User: How can a small helical protein grip a mostly helical surface where greasy and aromatic side chains sit among polar and positively charged ones? The target is an RNA polymerase sigma factor from Teredinibacter turnerae, and the binder is an 87-residue minibinder.

Target sequence: MEQWLVFRAGALILAEKLIADKSEAQDIVQEALVKAGKARKIPDGEESSRAWFFTIVHNLCIDTLRVRHRLKYDSTISMDREVCRNCGPQETLEKRQQADQLRQAIAQLSLEHREIIALKDMLDFNYSQVGQILGLTPGTVMSRLHRARTQLREHFLTIGGRL

Starting binder: SSEEFLKDMREFLDEEVDEEEAEEVIDVLEEILEEIEENEEDEELLEYAYKLLISILEGMYEFFIEPAKDEEELKKKFLKIVIKFFQ

Predicted structure:
Amino acid sequence: MEQWLVFRAGALILAEKLIADKSEAQDIVQEALVKAGKARKIPDGEESSRAWFFTIVHNLCIDTLRVRHRLKYDSTISMDREVCRNCGPQETLEKRQQADQLRQAIAQLSLEHREIIALKDMLDFNYSQVGQILGLTPGTVMSRLHRARTQLREHFLTIGGRL
Amino acid sequence: SSEEFLKDMREFLDEEVDEEEAEEVIDVLEEILEEIEENEEDEELLEYAYKLLISILEGMYEFFIEPAKDEEELKKKFLKIVIKFFQ
Repeated sequence: MEQWLVFRAGALILAEKLIADKSEAQDIVQEALVKAGKARKIPDGEESSRAWFFTIVHNLCIDTLRVRHRLKYDSTISMDREVCRNCGPQETLEKRQQADQLRQAIAQLSLEHREIIALKDMLDFNYSQVGQILGLTPGTVMSRLHRARTQLREHFLTIGGRL
Repeated sequence: SSEEFLKDMREFLDEEVDEEEAEEVIDVLEEILEEIEENEEDEELLEYAYKLLISILEGMYEFFIEPAKDEEELKKKFLKIVIKFFQ
């Protein structure tokens, strides 16, 4: 149980990118922590066990989305803006605006593009771990990530972001 | 040259993965190389395109070379292609 708490913050990042409701994302992460704490066989090594834990988180997010989709026919996912919390006294208004624009651009991505961006670019999983977590072939990991990054750039620029 | 790089990488991949997966990877490399060629005069866009290229090369190493029993031999072949391109 305690061994998995170190991953809670990263798991919330992934869950919040997939689930618009922060309360549901927190419940998913809590359920993942419980499942990991009850597991009898755990991969050896910190990197392997982290990837395995995030597979649990990812699967719970997908299960939640499938239940939500069956109860609700609205397929549009709108990622709410998040207030820039810890901005620091020297952060400019322009930087805060760009952070909001990036968050909005990520919200415009498909689920498949959001999850691969979150795992690779926000959580720093390596390519092999991303393939493991998402159940994808190497070619699909590389092509989907490239396409996701291209789409993110296009959305960011369309919203008025600057590179 | 970009054409020689893509040819050499295609030959490398054909020994490691099936044709469909090799084409997926080559298509990604080709798109990035086109972006590099199109943005030679814009340093920021050029730097971004090279970062994308390096990221894909890291992915190829992690997926196809690092787990191989003949890792040292594959690493040598792969790096020779990469170094030749960046010369």

Model: It has to cover the nonpolar patches while leaving polar groups with partners or access to water. All structures and changes in binding discussed here are computed, and none is confirmed by experiment.

The binder starts with its second and third helices against the target. Helix 2 runs past target Gly139, Ser143 and His146 to Arg153. Helix 3 meets target Tyr127, Arg149 and Arg153, and lays Phe63 and Phe64 against target Pro138 and Met142. Each candidate is compared with the baseline, the best design up to that point. Mutations always refer to the binder.

User: What does Glu31→Asp do in helix 2?

Model: Predicted binding is stronger. Glu31 hydrogen-bonds to target His146, whereas Asp31, one carbon shorter, simply rests against it. The shorter acid may fit more comfortably beside the ring, but the contacts do not really explain the gain. Asp31 enters the baseline.

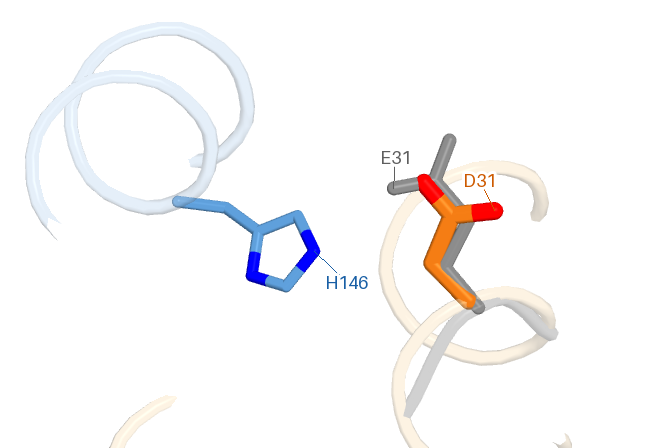
Glu31→Asp beside target His146, with the old side chain in gray, the new one in orange and target residues in blue. These views use one predicted model apiece and draw its polar contacts as dashes; a bond that most other predictions lack is treated as absent in the text.

User: And Glu24→Ile + Glu62→Arg, one in each contacting helix?

Model: This candidate is predicted to bind more weakly. Ile24 still touches target Gly139 but cannot make Glu24's hydrogen bond to the Thr140 backbone. Arg62 stays against target Asn126 while losing Glu62's contact and backbone hydrogen bond with Tyr127. Binder Glu58 now reaches Tyr127, but Glu21 and Val25 lose some packing. Either lost hydrogen bond could contribute, and the baseline stands.

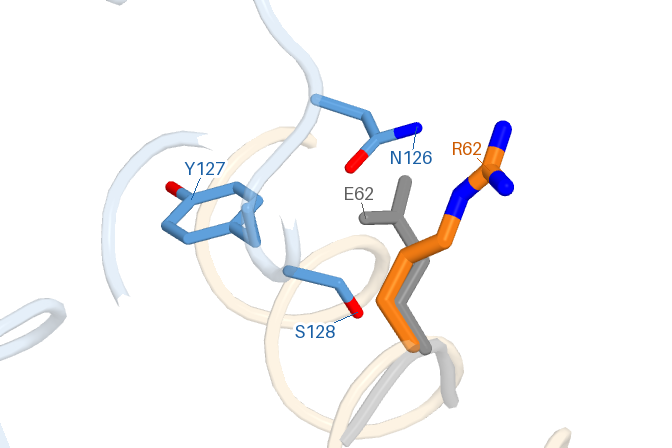
Glu62→Arg with target Asn126, Tyr127 and Ser128.

User: What about Gly59→Tyr + Met60→Gln in helix 3?

Model: Predicted affinity decreases sharply, and the candidate is dropped. In the baseline, Gly59 lies just within reach of target Tyr127 and Met142, and Met60 grazes Met142. The variant cannot be placed reliably on the target, so its contacts are unknown. A tyrosine may not fit where glycine sat, or glutamine may disturb a nonpolar region.

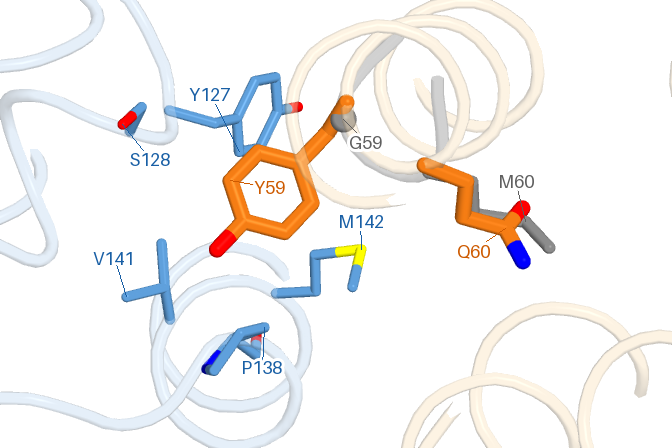
Gly59→Tyr + Met60→Gln, overlaid on the earlier design's pose, with target Tyr127, Ser128, Pro138, Val141 and Met142.

User: How does Tyr48→Trp fare, earlier in that helix?

Model: Predicted binding is essentially unchanged. Both rings lie against target Arg153, and either aromatic face is a reasonable partner for arginine's flat, charged end. The larger ring finds no further partner here, so the baseline keeps tyrosine.

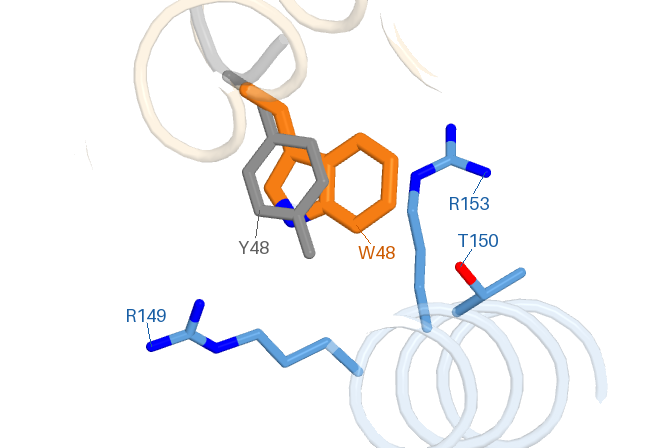
Tyr48→Trp with target Arg149, Thr150 and Arg153.

User: And Leu52→Gln + Glu62→Trp, both in helix 3?

Model: The pair weakens predicted binding and is not kept. Gln52 forms a hydrogen bond to target Arg149, which leucine only brushed. Trp62, however, gives up the glutamate's contacts with target Asn126 and Tyr127, including the backbone hydrogen bond, and merely skims Ser128. Binder Val25 also leaves target Met142. A bulky ring may be a poor match for this polar edge, though the mutations are not separated.

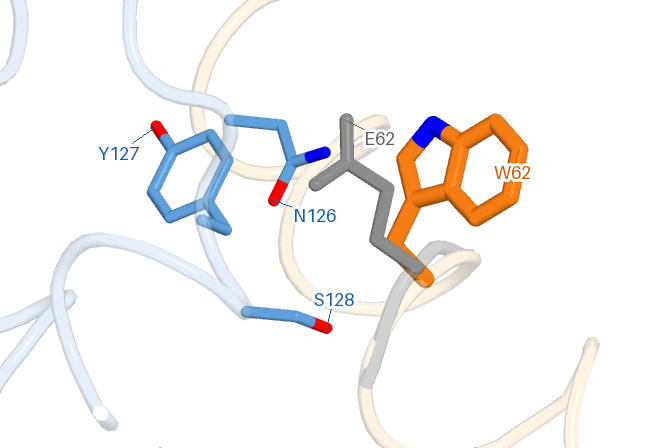
Glu62→Trp with target Asn126, Tyr127 and Ser128.

User: What happens with Ile32→Tyr in helix 2?

Model: It is predicted to bind much more weakly, so Ile32 stays. Isoleucine sits against target His146. Tyrosine keeps that contact and adds a hydrogen bond to it, while binder Met60 settles against target Met142. Those contacts do not account for the loss. Perhaps the long, rigid ring strains the packing where a compact aliphatic group fits.

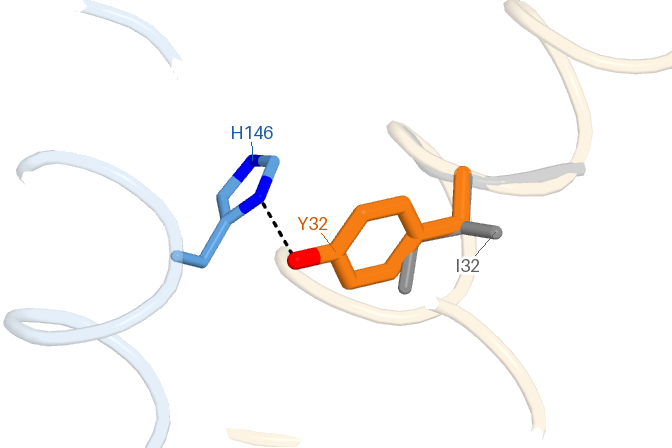
Ile32→Tyr beside target His146.

User: What of Ser55→Asp + Glu62→Asp in helix 3?

Model: Predicted affinity stays about level, and the baseline is retained. Ser55 hydrogen-bonds to target Tyr127 and Arg149. Asp55 keeps a hydrogen bond to Tyr127 and forms salt bridges with target Lys120 and Arg149, a natural match of charges. The shortened Asp62, though, loses its hydrogen bond and hardly reaches Asn126 or Tyr127. Nearby, binder Ile56 and Met60 gain packing while Phe64 leaves target Met142. Gains and losses may cancel.

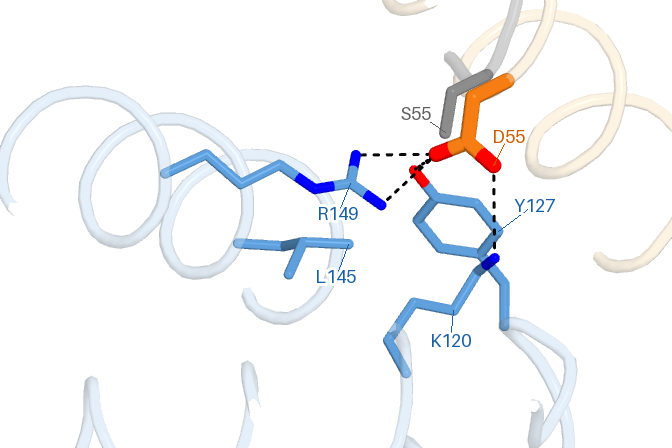
Ser55→Asp with target Lys120, Tyr127, Leu145 and Arg149.

User: And Glu35→Asp in helix 2 with Tyr48→Ser in helix 3, that is, Glu35→Asp + Tyr48→Ser?

Model: Predicted binding is far weaker, and neither is carried forward. In the baseline, target Arg153 has a salt bridge from Glu35 and an aromatic cover from Tyr48. Asp35 scarcely reaches it, and Ser48 has no lasting contact with the target. Leaving that arginine almost unattended is a plausible cause, but this pair cannot show which loss matters more.

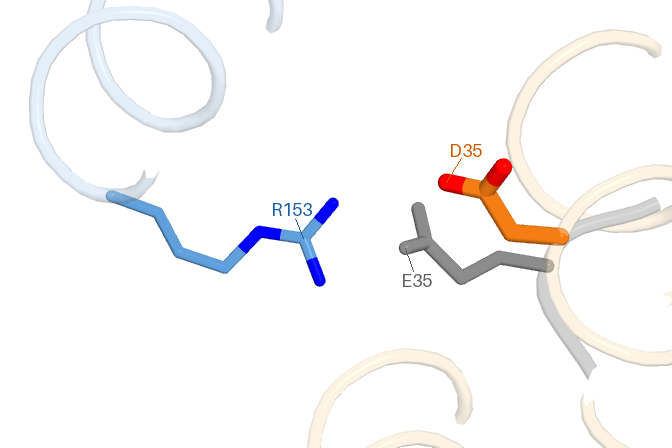
Glu35→Asp beside target Arg153.

User: How about Glu24→Gln + Leu52→Gln?

Model: Predicted affinity increases, and both glutamines join the baseline. Gln24 stays against target Gly139 and hydrogen-bonds to Thr140 itself, where glutamate bonded to its backbone. Gln52 again hydrogen-bonds to target Arg149, replacing leucine's glancing contact, while binder Val25 slips off Met142. Neutral amides can both donate and accept hydrogen bonds, which may suit these polar spots, but neither mutation can take sole credit.

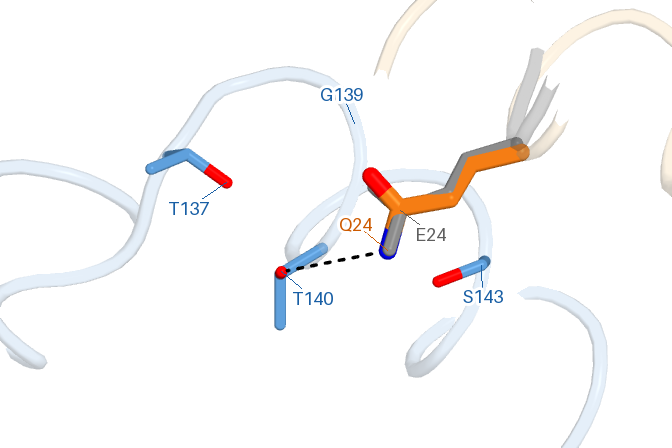
Glu24→Gln with target Thr137, Gly139, Thr140 and Ser143.

User: What does Glu44→Ile + Tyr48→Trp do in helix 3?

Model: This candidate is predicted to bind more tightly and becomes the baseline. Glu44 hardly meets target Leu163, whereas Ile44 nestles against it, one nonpolar chain on another. Trp48 now spreads across target Arg149 and Thr150 as well as Arg153. Binder Val25 returns to Met142, and Gln52 loses its hydrogen bond to Arg149. Since tryptophan alone made little difference on an earlier baseline, the gain may come from Ile44 or from the combination.

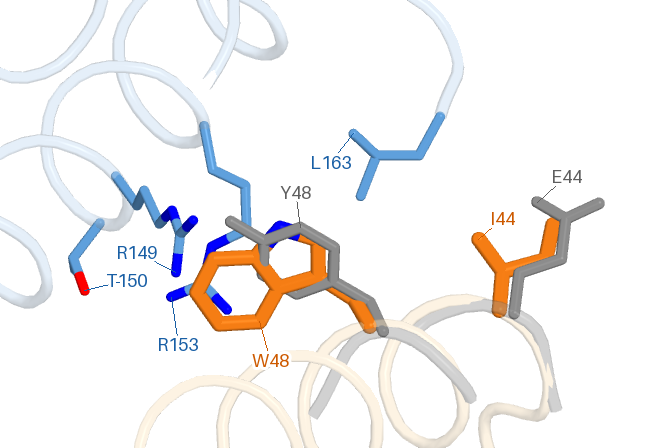
Glu44→Ile + Tyr48→Trp with target Arg149, Thr150, Arg153 and Leu163.

User: And Gln24→Asn + Glu35→Lys in helix 2?

Model: Predicted binding hardly moves, so the baseline holds. Asn24 touches target Gly139 as glutamine does in this baseline. Lys35 forfeits the salt bridge to target Arg153 and only grazes Thr150, while binder Glu21 trades its Pro138 contact for a hydrogen bond to Thr137. The salt bridge therefore seems dispensable with Trp48 present. That casts suspicion on the missing ring in the earlier Glu35→Asp + Tyr48→Ser candidate.

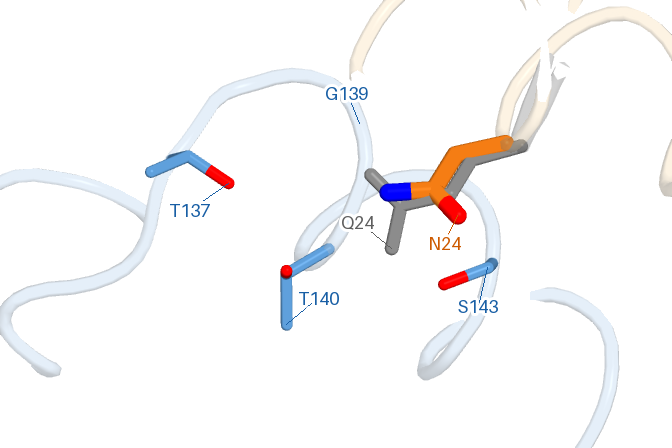
Gln24→Asn with target Thr137, Gly139, Thr140 and Ser143.

User: What about Glu41→Asp, in the loop between those helices?

Model: There is no appreciable change in predicted affinity. Neither acid makes a persistent contact with the target, and the charge is the same. Glu41 remains.

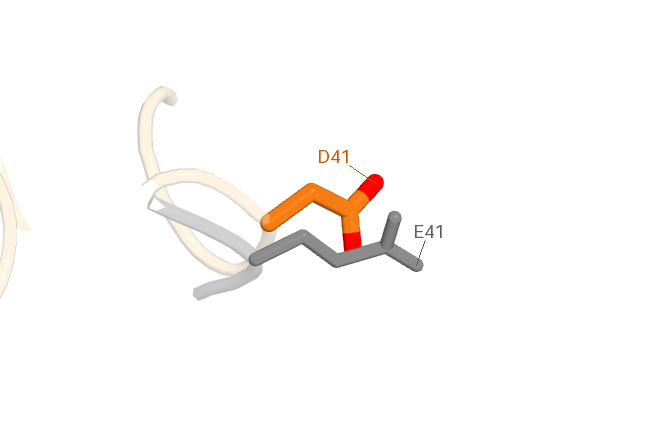
Glu41→Asp, with no target residue close enough to draw.

User: And Glu41→Asp + Ile56→Leu?

Model: It is predicted to bind about as tightly as the baseline, which stays. Position 41 is again away from the target. In helix 3, Leu56 lies against target Met142 just as isoleucine does, suggesting that this nonpolar contact tolerates either branching pattern.

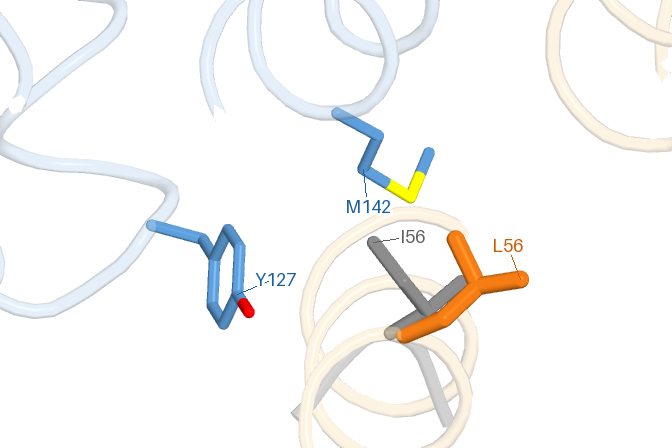
Ile56→Leu with target Tyr127 and Met142.

User: How does Ala22→Val + Glu41→Asp compare?

Model: Predicted binding is much the same, and the pair is not adopted. Position 22 in helix 2, like position 41, has no stable target contact before or after. The neighboring binder Glu21 loses its hydrogen bond to the target Gly139 backbone, at no evident cost.

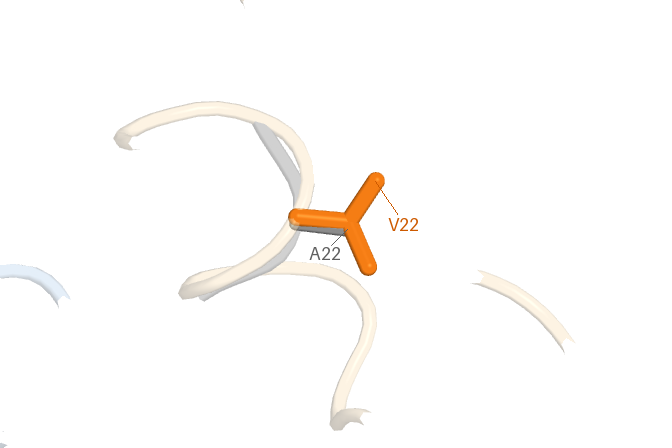
Ala22→Val, with no target residue near enough to show.

User: And Glu21→Gln + Asp31→Asn in helix 2?

Model: Predicted affinity is about equal, leaving the baseline in place. Gln21 preserves the glutamate's contacts with target Pro138 and Gly139, including the backbone hydrogen bond. Asn31 only skims target His146, as Asp31 does by this stage, and binder Ile56 loses contact with Met142. Neither position appears to need its negative charge.

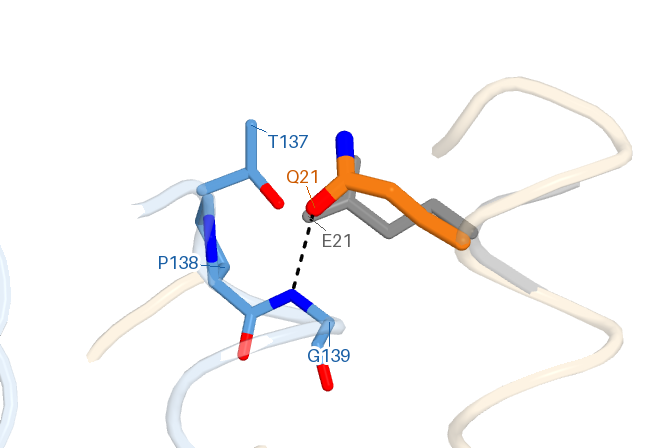
Glu21→Gln with target Thr137, Pro138 and Gly139.

User: Which design comes out best overall?

Model: The one carrying Glu24→Gln + Glu31→Asp + Glu44→Ile + Tyr48→Trp + Leu52→Gln. Its predicted binding is far stronger than the starting binder's, and its interface is modelled with confidence.

Final binder: SSEEFLKDMREFLDEEVDEEEAEQVIDVLEDILEEIEENEEDEILLEWAYKQLISILEGMYEFFIEPAKDEEELKKKFLKIVIKFFQ

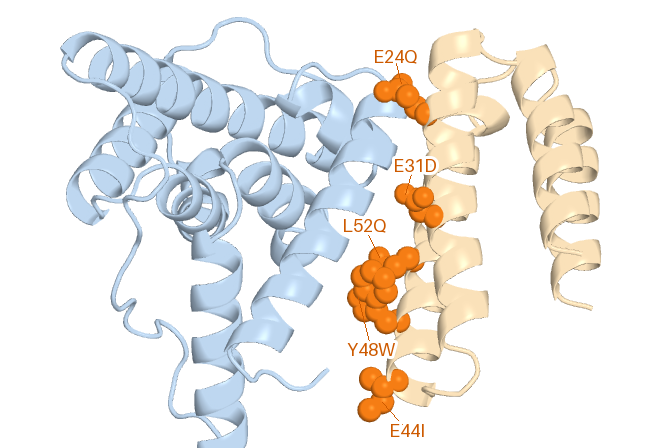
The whole final complex, with the target in pale blue, the binder in pale orange and side chains that differ from the start as orange spheres.

User: So what does this target want from a binder?

Model: The predictions favor nonpolar cover over target Pro138 and Met142, supplied by binder Phe63 and Phe64, with Val25 and either isoleucine or leucine at 56 also on Met142. The phenylalanines are never varied, so their role is inferred from contacts. Binder Val28 and a compact Ile32 meet target His146. Further along, the favored pairing is an aromatic ring at 48 over target Arg153 and a nonpolar Ile44 against Leu163.

Around these, the predictions favor polar side chains: an acid or amide at 21, an amide at 24, a short aspartate or asparagine at 31, and a small hydrogen-bonding residue at 55 for target Tyr127 and Arg149. Glu62 reaches the target backbone at Tyr127 and Ser128. Gln52 is favored together with Gln24, although the hydrogen bonds they first make do not persist. The Glu35 salt bridge looks optional, and positions 22 and 41 offer little.

They disfavor tyrosine at 32, tyrosine at 59 combined with glutamine at 60, and shortening both of target Arg153's partners at once. Arginine and tryptophan at 62 also look best avoided, though each appears only alongside another mutation.